Designing a minibinder for a DUF1127 protein

The target is a DUF1127 domain-containing protein from Pseudooctadecabacter.

Target sequence: MAYVTDTRTGGFSIFARIAEWRDTAAKSRAQREKYLETKKELNRLSRRELADIGITVGDIERIALEAAKG

Starting binder sequence: GLYQEQRNLRSDRHQAERHLRSLKRRARRLSRQVARARGESAARARRLSRQHTSTIIDIVIIRMILREIRAAQRRVAAEIAANA

Here is the predicted structure of the unmutated complex.
């Protein structure tokens, strides 16, 4: 969904945006989308960036599966 | 207007960037705690590993939000240029 701010009257809350993503109703399509999005995003990180946050390429599949669960 | 939207996007981006840095620090801390706990208590290590994974997932979410913000910034800049 495109990011829109043109009717903003309250404060932006990054925490609310994170909660909305995690709270997405569990459907096969939503779970697959979360899995693929997580996997794609982690694959964008270099080996150094992955190490900086304490994971390796070998962790990506496991984390993507966990993200799909919500 | 477009200039108000541009200012709001900049503010949103800075907030997201600050949170991303905080999440990365937390992930590094949790990684060390997991490694230490593995030599001491399997139950604690498992609990900390779940927290670490949850933090990584939050990092992924923030990175996706930042990508959306940057795309919105590009659209607004193009609209401003087209109206000049």
């Amino acid at each position: 969904m495109a990011y829109v701010t043109d009717t903003r009257t309250g404060g932006f809350s990054i925490f609310a945006r994170i909660a909305e993503w995690r709270d997405t109703a569990a459907k096969s399509r939503a779970q697959r989308e979360k899995y693929l999005e997580t996997k794609k995003e982690l694959n964008r990180l270099s080996r150094r960036e992955l190490a900086d946050i304490g994971i390796t390429v070998g962790d990506i599949e496991r984390i993507a599966l966990e993200a799909a669960k919500g | 207007g477009l200039y108000q939207e541009q200012r709001n996007l900049r503010s949103d981006r800075h907030q997201a960037e600050r949170h991303l840095r905080s999440l990365k620090r937390r992930a590094r801390r949790l990684s060390r705690q997991v490694a230490r706990a593995r030599g001491e208590s399997a139950a604690r290590a498992r609990r900390l590993s779940r927290q670490h994974t949850s933090t990584i997932i939050d990092i992924v979410i923030i990175r996706m939000i930042l990508r959306e913000i940057r795309a919105a910034q590009r659209r607004v800049a193009a609209e401003i240029a087209a109206n000049a």

All structures and outcomes here are computed rather than measured, with each effect judged by comparing predicted interfaces.

Problem 1. The starting design is the first reference, the design that a round alters and is compared with. Binder H19, in helix 1, touches target I14 and F15. In helix 2, T53 hydrogen-bonds to target R62 and touches I63 and E66, while binder I57 lies against target R22, E66 and A67. What do H19F, T53Q and I57Y do together?

Solution. The design ranks far worse, and the binder can no longer be placed reliably on the target. All three side chains grow, so crowding is a plausible cause, but no single change can be blamed.

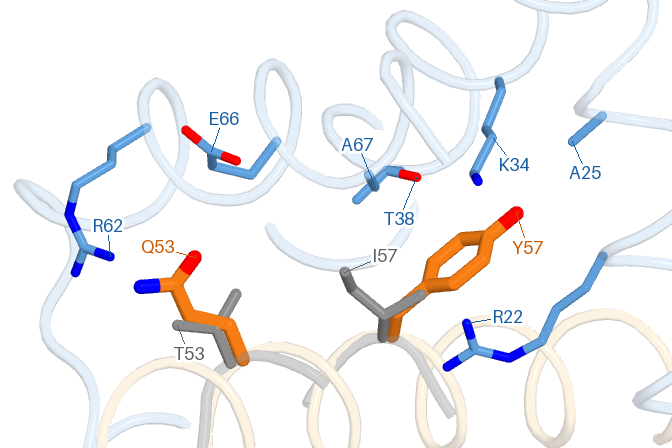
Binder changes I57Y and T53Q, with old side chains in gray, new ones in orange and target residues, including R22, R62, E66 and A67, in blue. Only one of the repeated predictions is pictured each time, with dashes for its possible hydrogen bonds; a bond that most other predictions lack is treated as absent in the text.

Problem 2. Binder L9 touches target Y3 and T5, and binder I69 also meets that Y3. Binder Q15 rests against target F12 and hydrogen-bonds to the backbone of F12 and I14. How does a design with L9N, Q15L and I69Y fare?

Solution. It ranks about level with the reference, which stays. N9 and L15 make no lasting contact, Y69 grazes target I14 and R17, and binder D12 lets go of target Y3. The lost contacts probably contribute little.

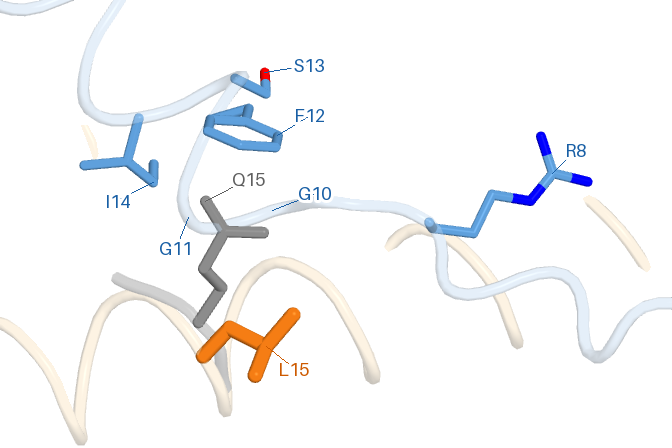
Binder change Q15L, shown with target R8, F12, S13 and I14.

Problem 3. Binder N8, early in helix 1, lies against target T5 and R8 and makes a backbone hydrogen bond to R8. What follows from N8W?

Solution. The change is predicted to impair binding and is dropped. W8 still touches both target residues, but its hydrogen bond is gone, as is one from binder R75 to the backbone of target Y3. The bulky ring may shift the target's N-terminal stretch.

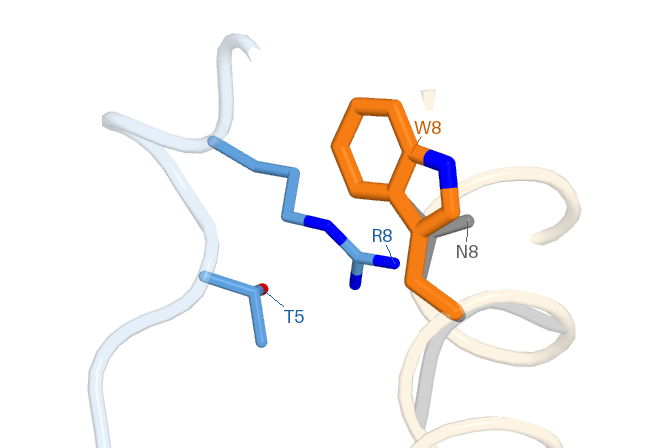
Binder change N8W beside target T5 and R8.

Problem 4. Binder R47, in helix 2, has no regular contact with the target. Does reversing its charge with R47E matter?

Solution. Predicted binding is essentially unchanged, and R47 stays. E47 does not engage the target either, which likely explains the tolerance. Some contacts with target Y3 and T5 lapse elsewhere at no apparent cost.

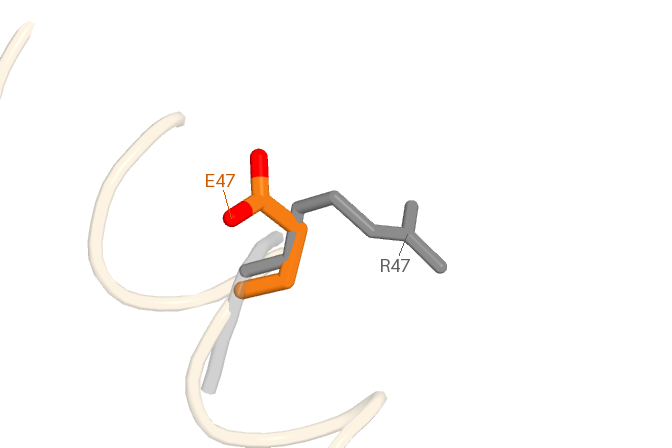
Binder change R47E, with no target residue near enough to draw.

Problem 5. Binder A72, late in helix 2, touches target Y3. What happens when A72L supplies a larger nonpolar side chain?

Solution. The ranking hardly moves, so the reference stands. L72 finds no stable partner, and binder N8, L9 and D12 lose some packing with target T5 and Y3. That end of the target seems only loosely held.

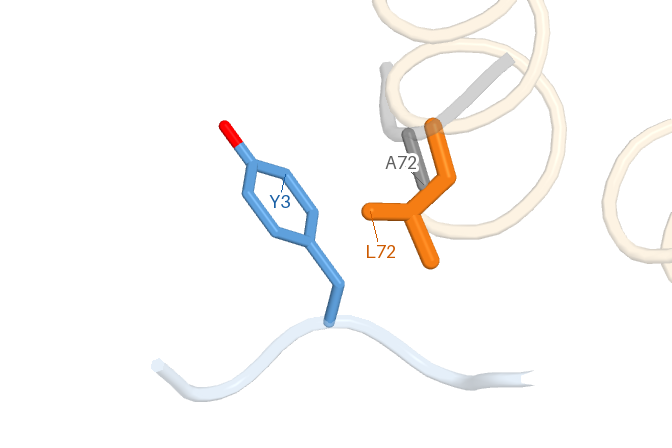
Binder change A72L with target Y3.

Problem 6. Binder D12 forms a salt bridge with target R8, hydrogen-bonds to Y3 and touches Y3 and F12. Binder R63 lies along target E41 and L45, forming a salt bridge with E41, and binder I69 touches target Y3. What is the effect of D12R, R63K and I69F?

Solution. This is about as good a predicted binder as the reference, and it is not adopted. R12 and F69 both meet target F12, while K63 only brushes target E41 and L45. Binder M64 gains contact with target E41. Either the two salt bridges are dispensable or the new packing offsets their loss.

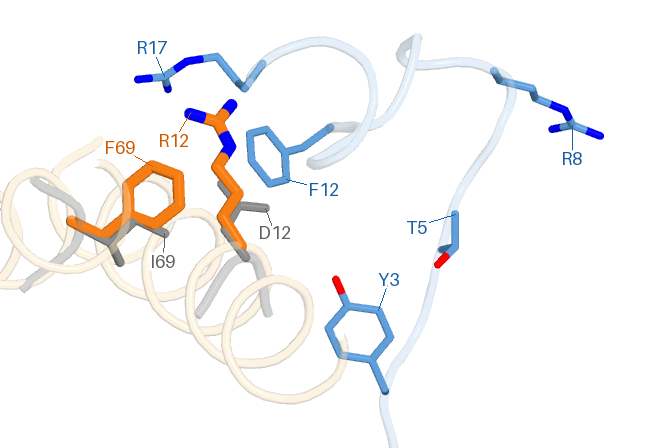
Binder changes D12R and I69F among target Y3, T5, R8, F12 and R17.

Problem 7. Binder Q4, in helix 1, has no consistent partner. Binder D12 still engages target Y3, R8 and F12, and binder R63 engages target E41 and L45. How do Q4R, D12S and R63L compare with the reference?

Solution. Together they are predicted to boost binding, and this design becomes the reference. R4 stays free, S12 touches target F12, and L63 skims target E41 and L45. Binder I59 now meets target I53 and binder M64 meets target E41, while binder N8 and L9 lose contacts near the target's N-terminus. Shorter side chains may let helix 2 settle closer, though the credit cannot be divided among the changes.

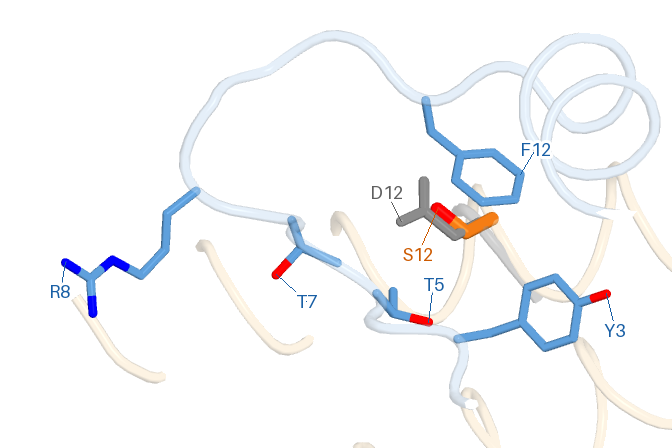
Binder change D12S with target Y3, T5, T7, R8 and F12.

Problem 8. In the new reference, binder E5 in helix 1 rests against target R8. What does E5V do?

Solution. It leaves the rank much the same and is not kept. V5 loses touch with the target, and binder S12 and Q15 lose contacts around target F12 and I14. An acidic side chain near target R8 appears unnecessary.

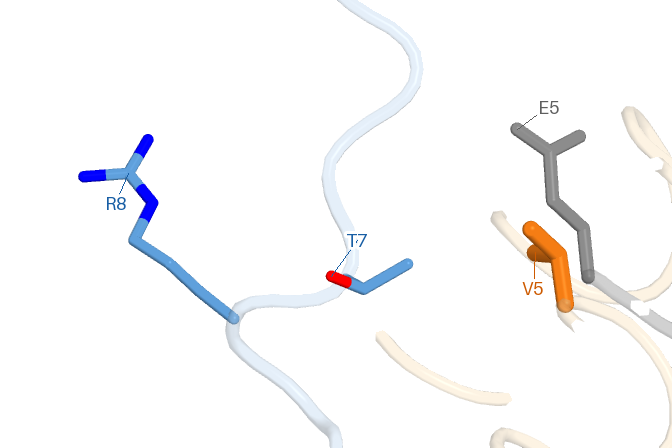
Binder change E5V near target T7 and R8.

Problem 9. Binder A27, in helix 1, sits against the nonpolar side chain of target I53. How does A27L fare?

Solution. The result is a much poorer predicted binder, so alanine stays. L27 still touches target I53, but binder R28 loses its packing with target D52, and binder H52 loses both its hydrogen bond to the backbone of target I53 and its contact with G54. Leucine probably acts as a wedge where there is room for little more than a methyl group.

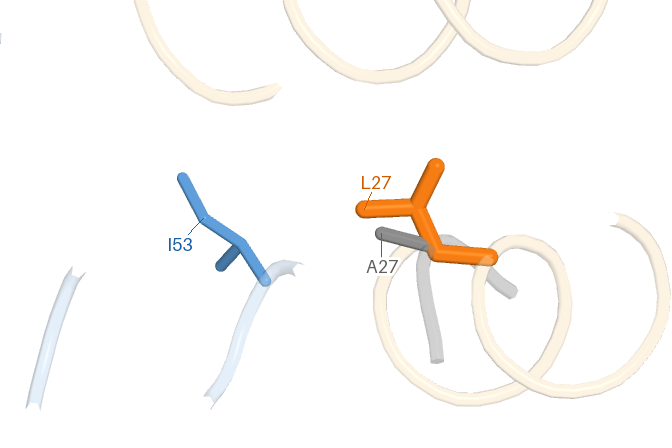
Binder change A27L beside target I53.

Problem 10. Binder Q15 now touches target F12 and I14 and hydrogen-bonds to the I14 backbone. What comes of turning its amide into an acid with Q15E?

Solution. There is no clear shift in predicted binding, and Q15 remains. E15 keeps only the contact with target I14. As with leucine in round 2, the hydrogen bond seems expendable.

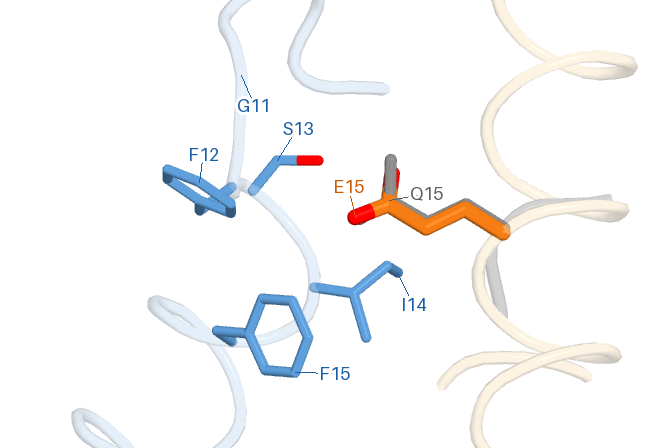
Binder change Q15E alongside target G11 through F15.

Problem 11. Binder R67, in helix 2, forms a salt bridge with target E41 but also lies against the like-charged target R44. What is the net effect of R67L?

Solution. The design ranks lower, and arginine is retained. L67 scarcely reaches either target residue. The attraction to E41 likely outweighs any repulsion from R44, and a shorter, uncharged side chain cannot replace it.

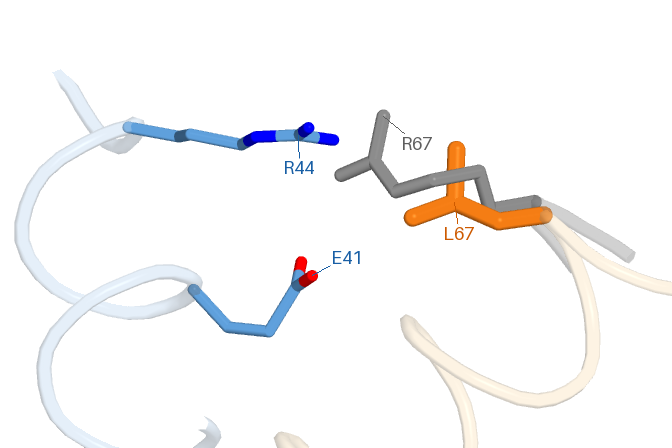
Binder change R67L with target E41 and R44.

Problem 12. Binder R28, in helix 1, lies against target D52 and forms a salt bridge with it. How does R28H compare?

Solution. The two designs rank similarly, and the reference is unchanged. H28 hydrogen-bonds to the backbone of target D52, and binder S31 gains contact with target G54, while some contacts with target F12 and I14 fade. The new interactions may make up for the salt bridge.

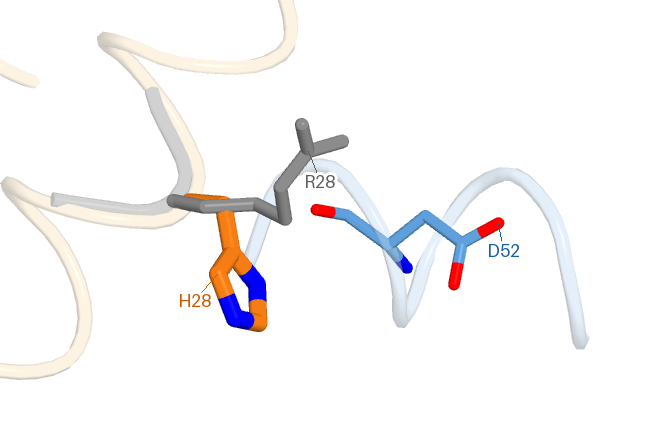
Binder change R28H next to target D52.

Problem 13. In the current reference, binder N8 only brushes target T7. What happens with N8L?

Solution. Predicted binding holds roughly steady, and the change is set aside. L8 makes only glancing contact with target G10, so the position seems peripheral here. The tryptophan of round 3 is bulkier and enters a design in which N8 is more engaged, either of which could explain the difference.

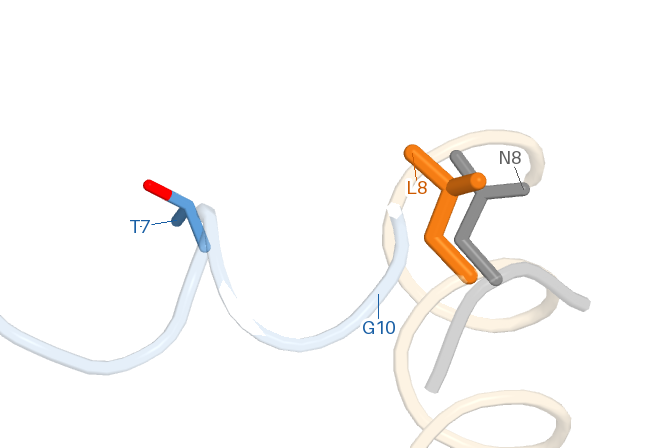
Binder change N8L near target T7 and G10.

Problem 14. Binder M64, in helix 2, touches target W21, E37 and E41. What does M64K achieve by placing a positive charge near those glutamates?

Solution. It makes little difference to the rank, so M64 stays. K64 touches target E37 without forming a salt bridge and comes close to the positive target R17. Binder I57 picks up contact with target W21. The mixed charges nearby may cancel any benefit of lysine.

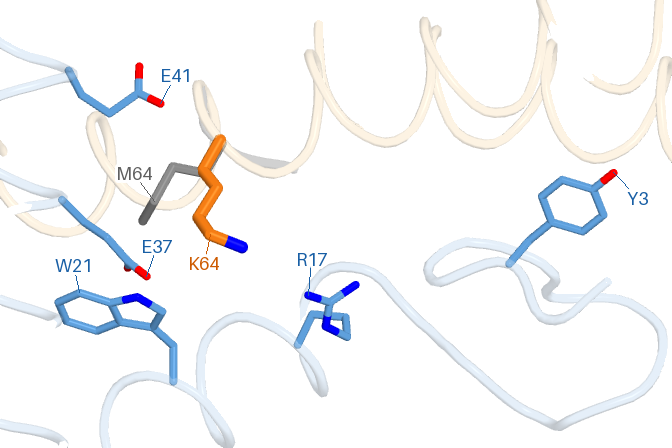
Binder change M64K among target R17, W21, E37 and E41.

Problem 15. Binder H52, in helix 2, hydrogen-bonds to the backbone of target I53 and rests against target G54. What is the effect of H52I?

Solution. It is predicted to diminish binding sharply and is discarded. I52 makes no persistent contact with the target. Its side chain cannot hydrogen-bond, which suggests that histidine's link to the backbone is an anchor. The same link disappears in round 9.

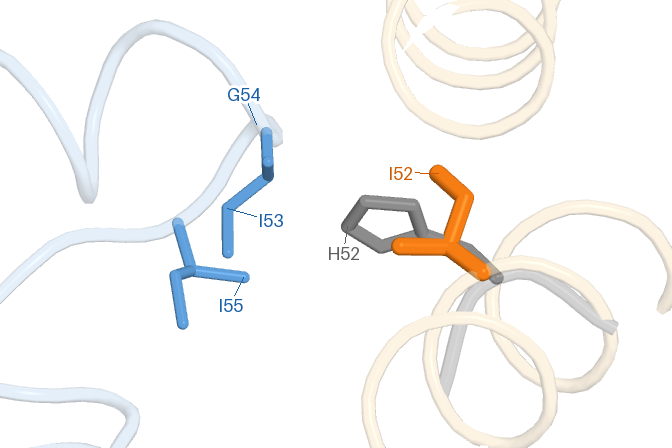
Binder change H52I with target I53, G54 and I55.

Problem 16. Binder I61, in helix 2, lies against target I18 and W21. How does the design respond to I61F?

Solution. It ranks higher and becomes the reference. Yet F61 shows no consistent target contact in this prediction, and binder S12 and Q15 lose contacts with target F12 and I14. An aromatic ring could suit the nonpolar patch nearby, but the contacts do not explain the gain.

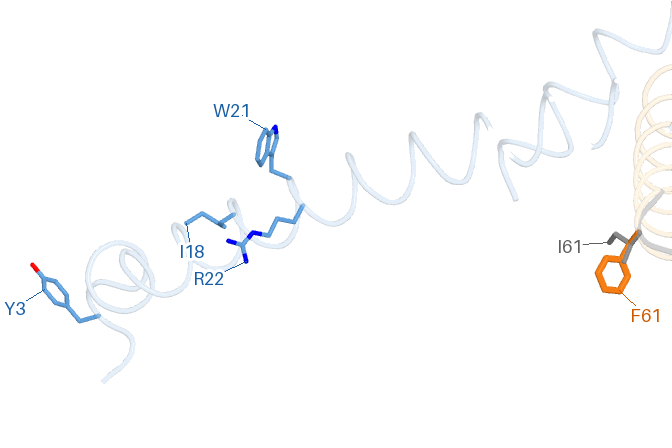
Binder change I61F with target Y3, I18, W21 and R22.

Problem 17. Binder D58, in helix 2, pairs with target R22 in the starting design but has no lasting partner in the current reference. What does D58W do?

Solution. The change is predicted to improve binding and joins the reference. W58 lies against target I18. The likely benefit is that an idle charge gives way to a broad ring able to cover nonpolar surface.

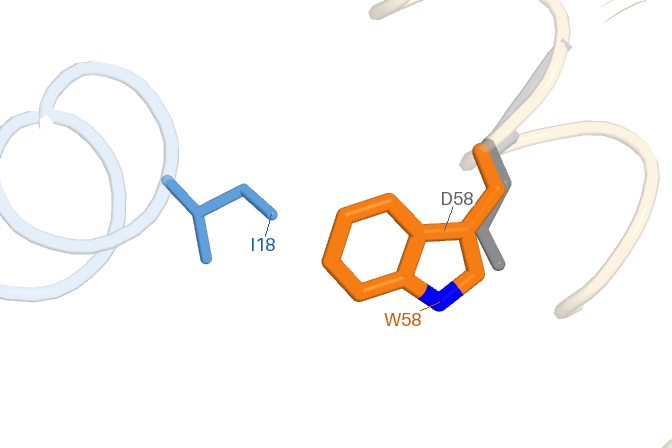
Binder change D58W beside target I18, with the old binder laid onto the new pose.

Problem 18. Binder S31, in helix 1, lightly contacts target G54. In helix 2, I59 grazes target I53 and I69 rests on target F12. How do S31T, I59K and I69V fare together?

Solution. The design ranks far lower, and none of the changes is kept. T31, K59 and V69 sit against target G54, I53 and F12 respectively, while binder K24 loses contact with target I53. A charge against that isoleucine or extra bulk beside G54 could be responsible, but this round isolates neither.

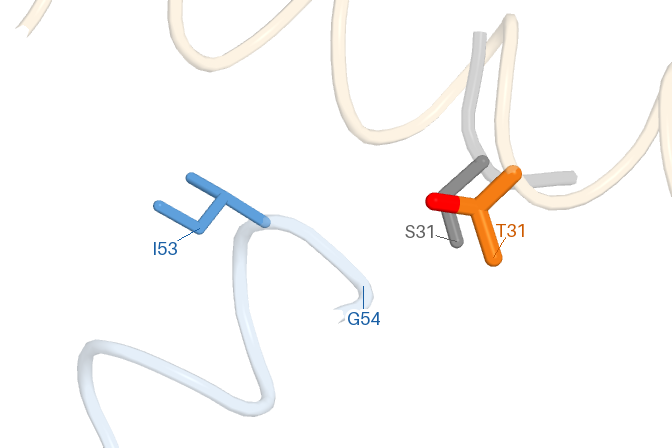
Binder change S31T near target I53 and G54.

Problem 19. Binder I56, in helix 2, nestles among target I53, I55 and I63. What results from I56F?

Solution. Binding is predicted to be severely impaired, so I56 stays. No dependable arrangement of the complex emerges, leaving no new contacts to inspect. The cluster of isoleucines probably has no room for a rigid aromatic ring.

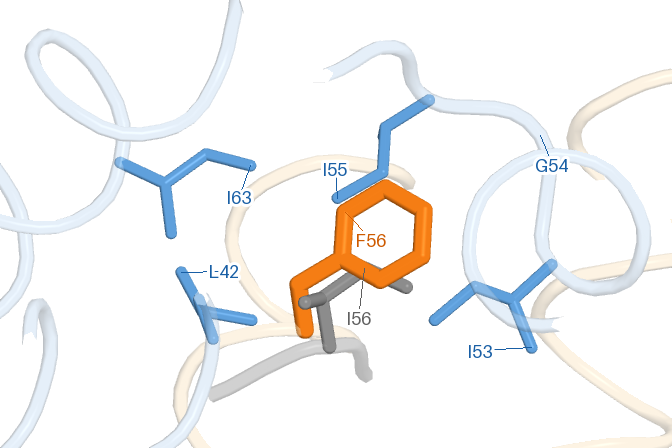
Binder change I56F among target L42, I53, G54, I55 and I63.

The best design overall is the reference from round 17, carrying Q4R, D12S, D58W, I61F and R63L. It ranks far better than the start, and its interface is predicted with confidence. In this complex, binder F61 does lie against target R17, I18 and W21.

Final binder sequence: GLYREQRNLRSSRHQAERHLRSLKRRARRLSRQVARARGESAARARRLSRQHTSTIIWIVFILMILREIRAAQRRVAAEIAANA

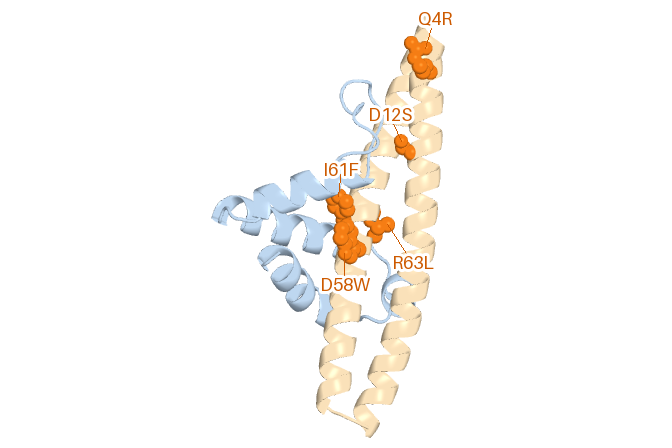
The whole final complex, with the target in pale blue, the binder in pale orange and side chains that differ from the start as orange spheres.

The predictions favor a close fit around target D52 to I55. On the binder, that means a small side chain at 27, a hydrogen-bonding histidine at 52 and an aliphatic residue of isoleucine's size at 56. Along target I18 and W21 they favor large aromatic groups, supplied by binder W58 and F61. They also favor arginine at binder position 67 to pair with target E41, which binder V60 and M64 touch as well. Binder R4, S12 and L63 are supported only as a set.

The predictions argue against extra bulk at binder positions 27 and 56, and against aliphatic replacements for H52 and R67. The combination of H19F, T53Q and I57Y is also best avoided, as is that of S31T, I59K and I69V. Binder positions 5, 15, 28, 47, 64 and 72 tolerate the changes tried without benefiting from them, and most contacts with the target's N-terminal stretch can be given up at little predicted cost.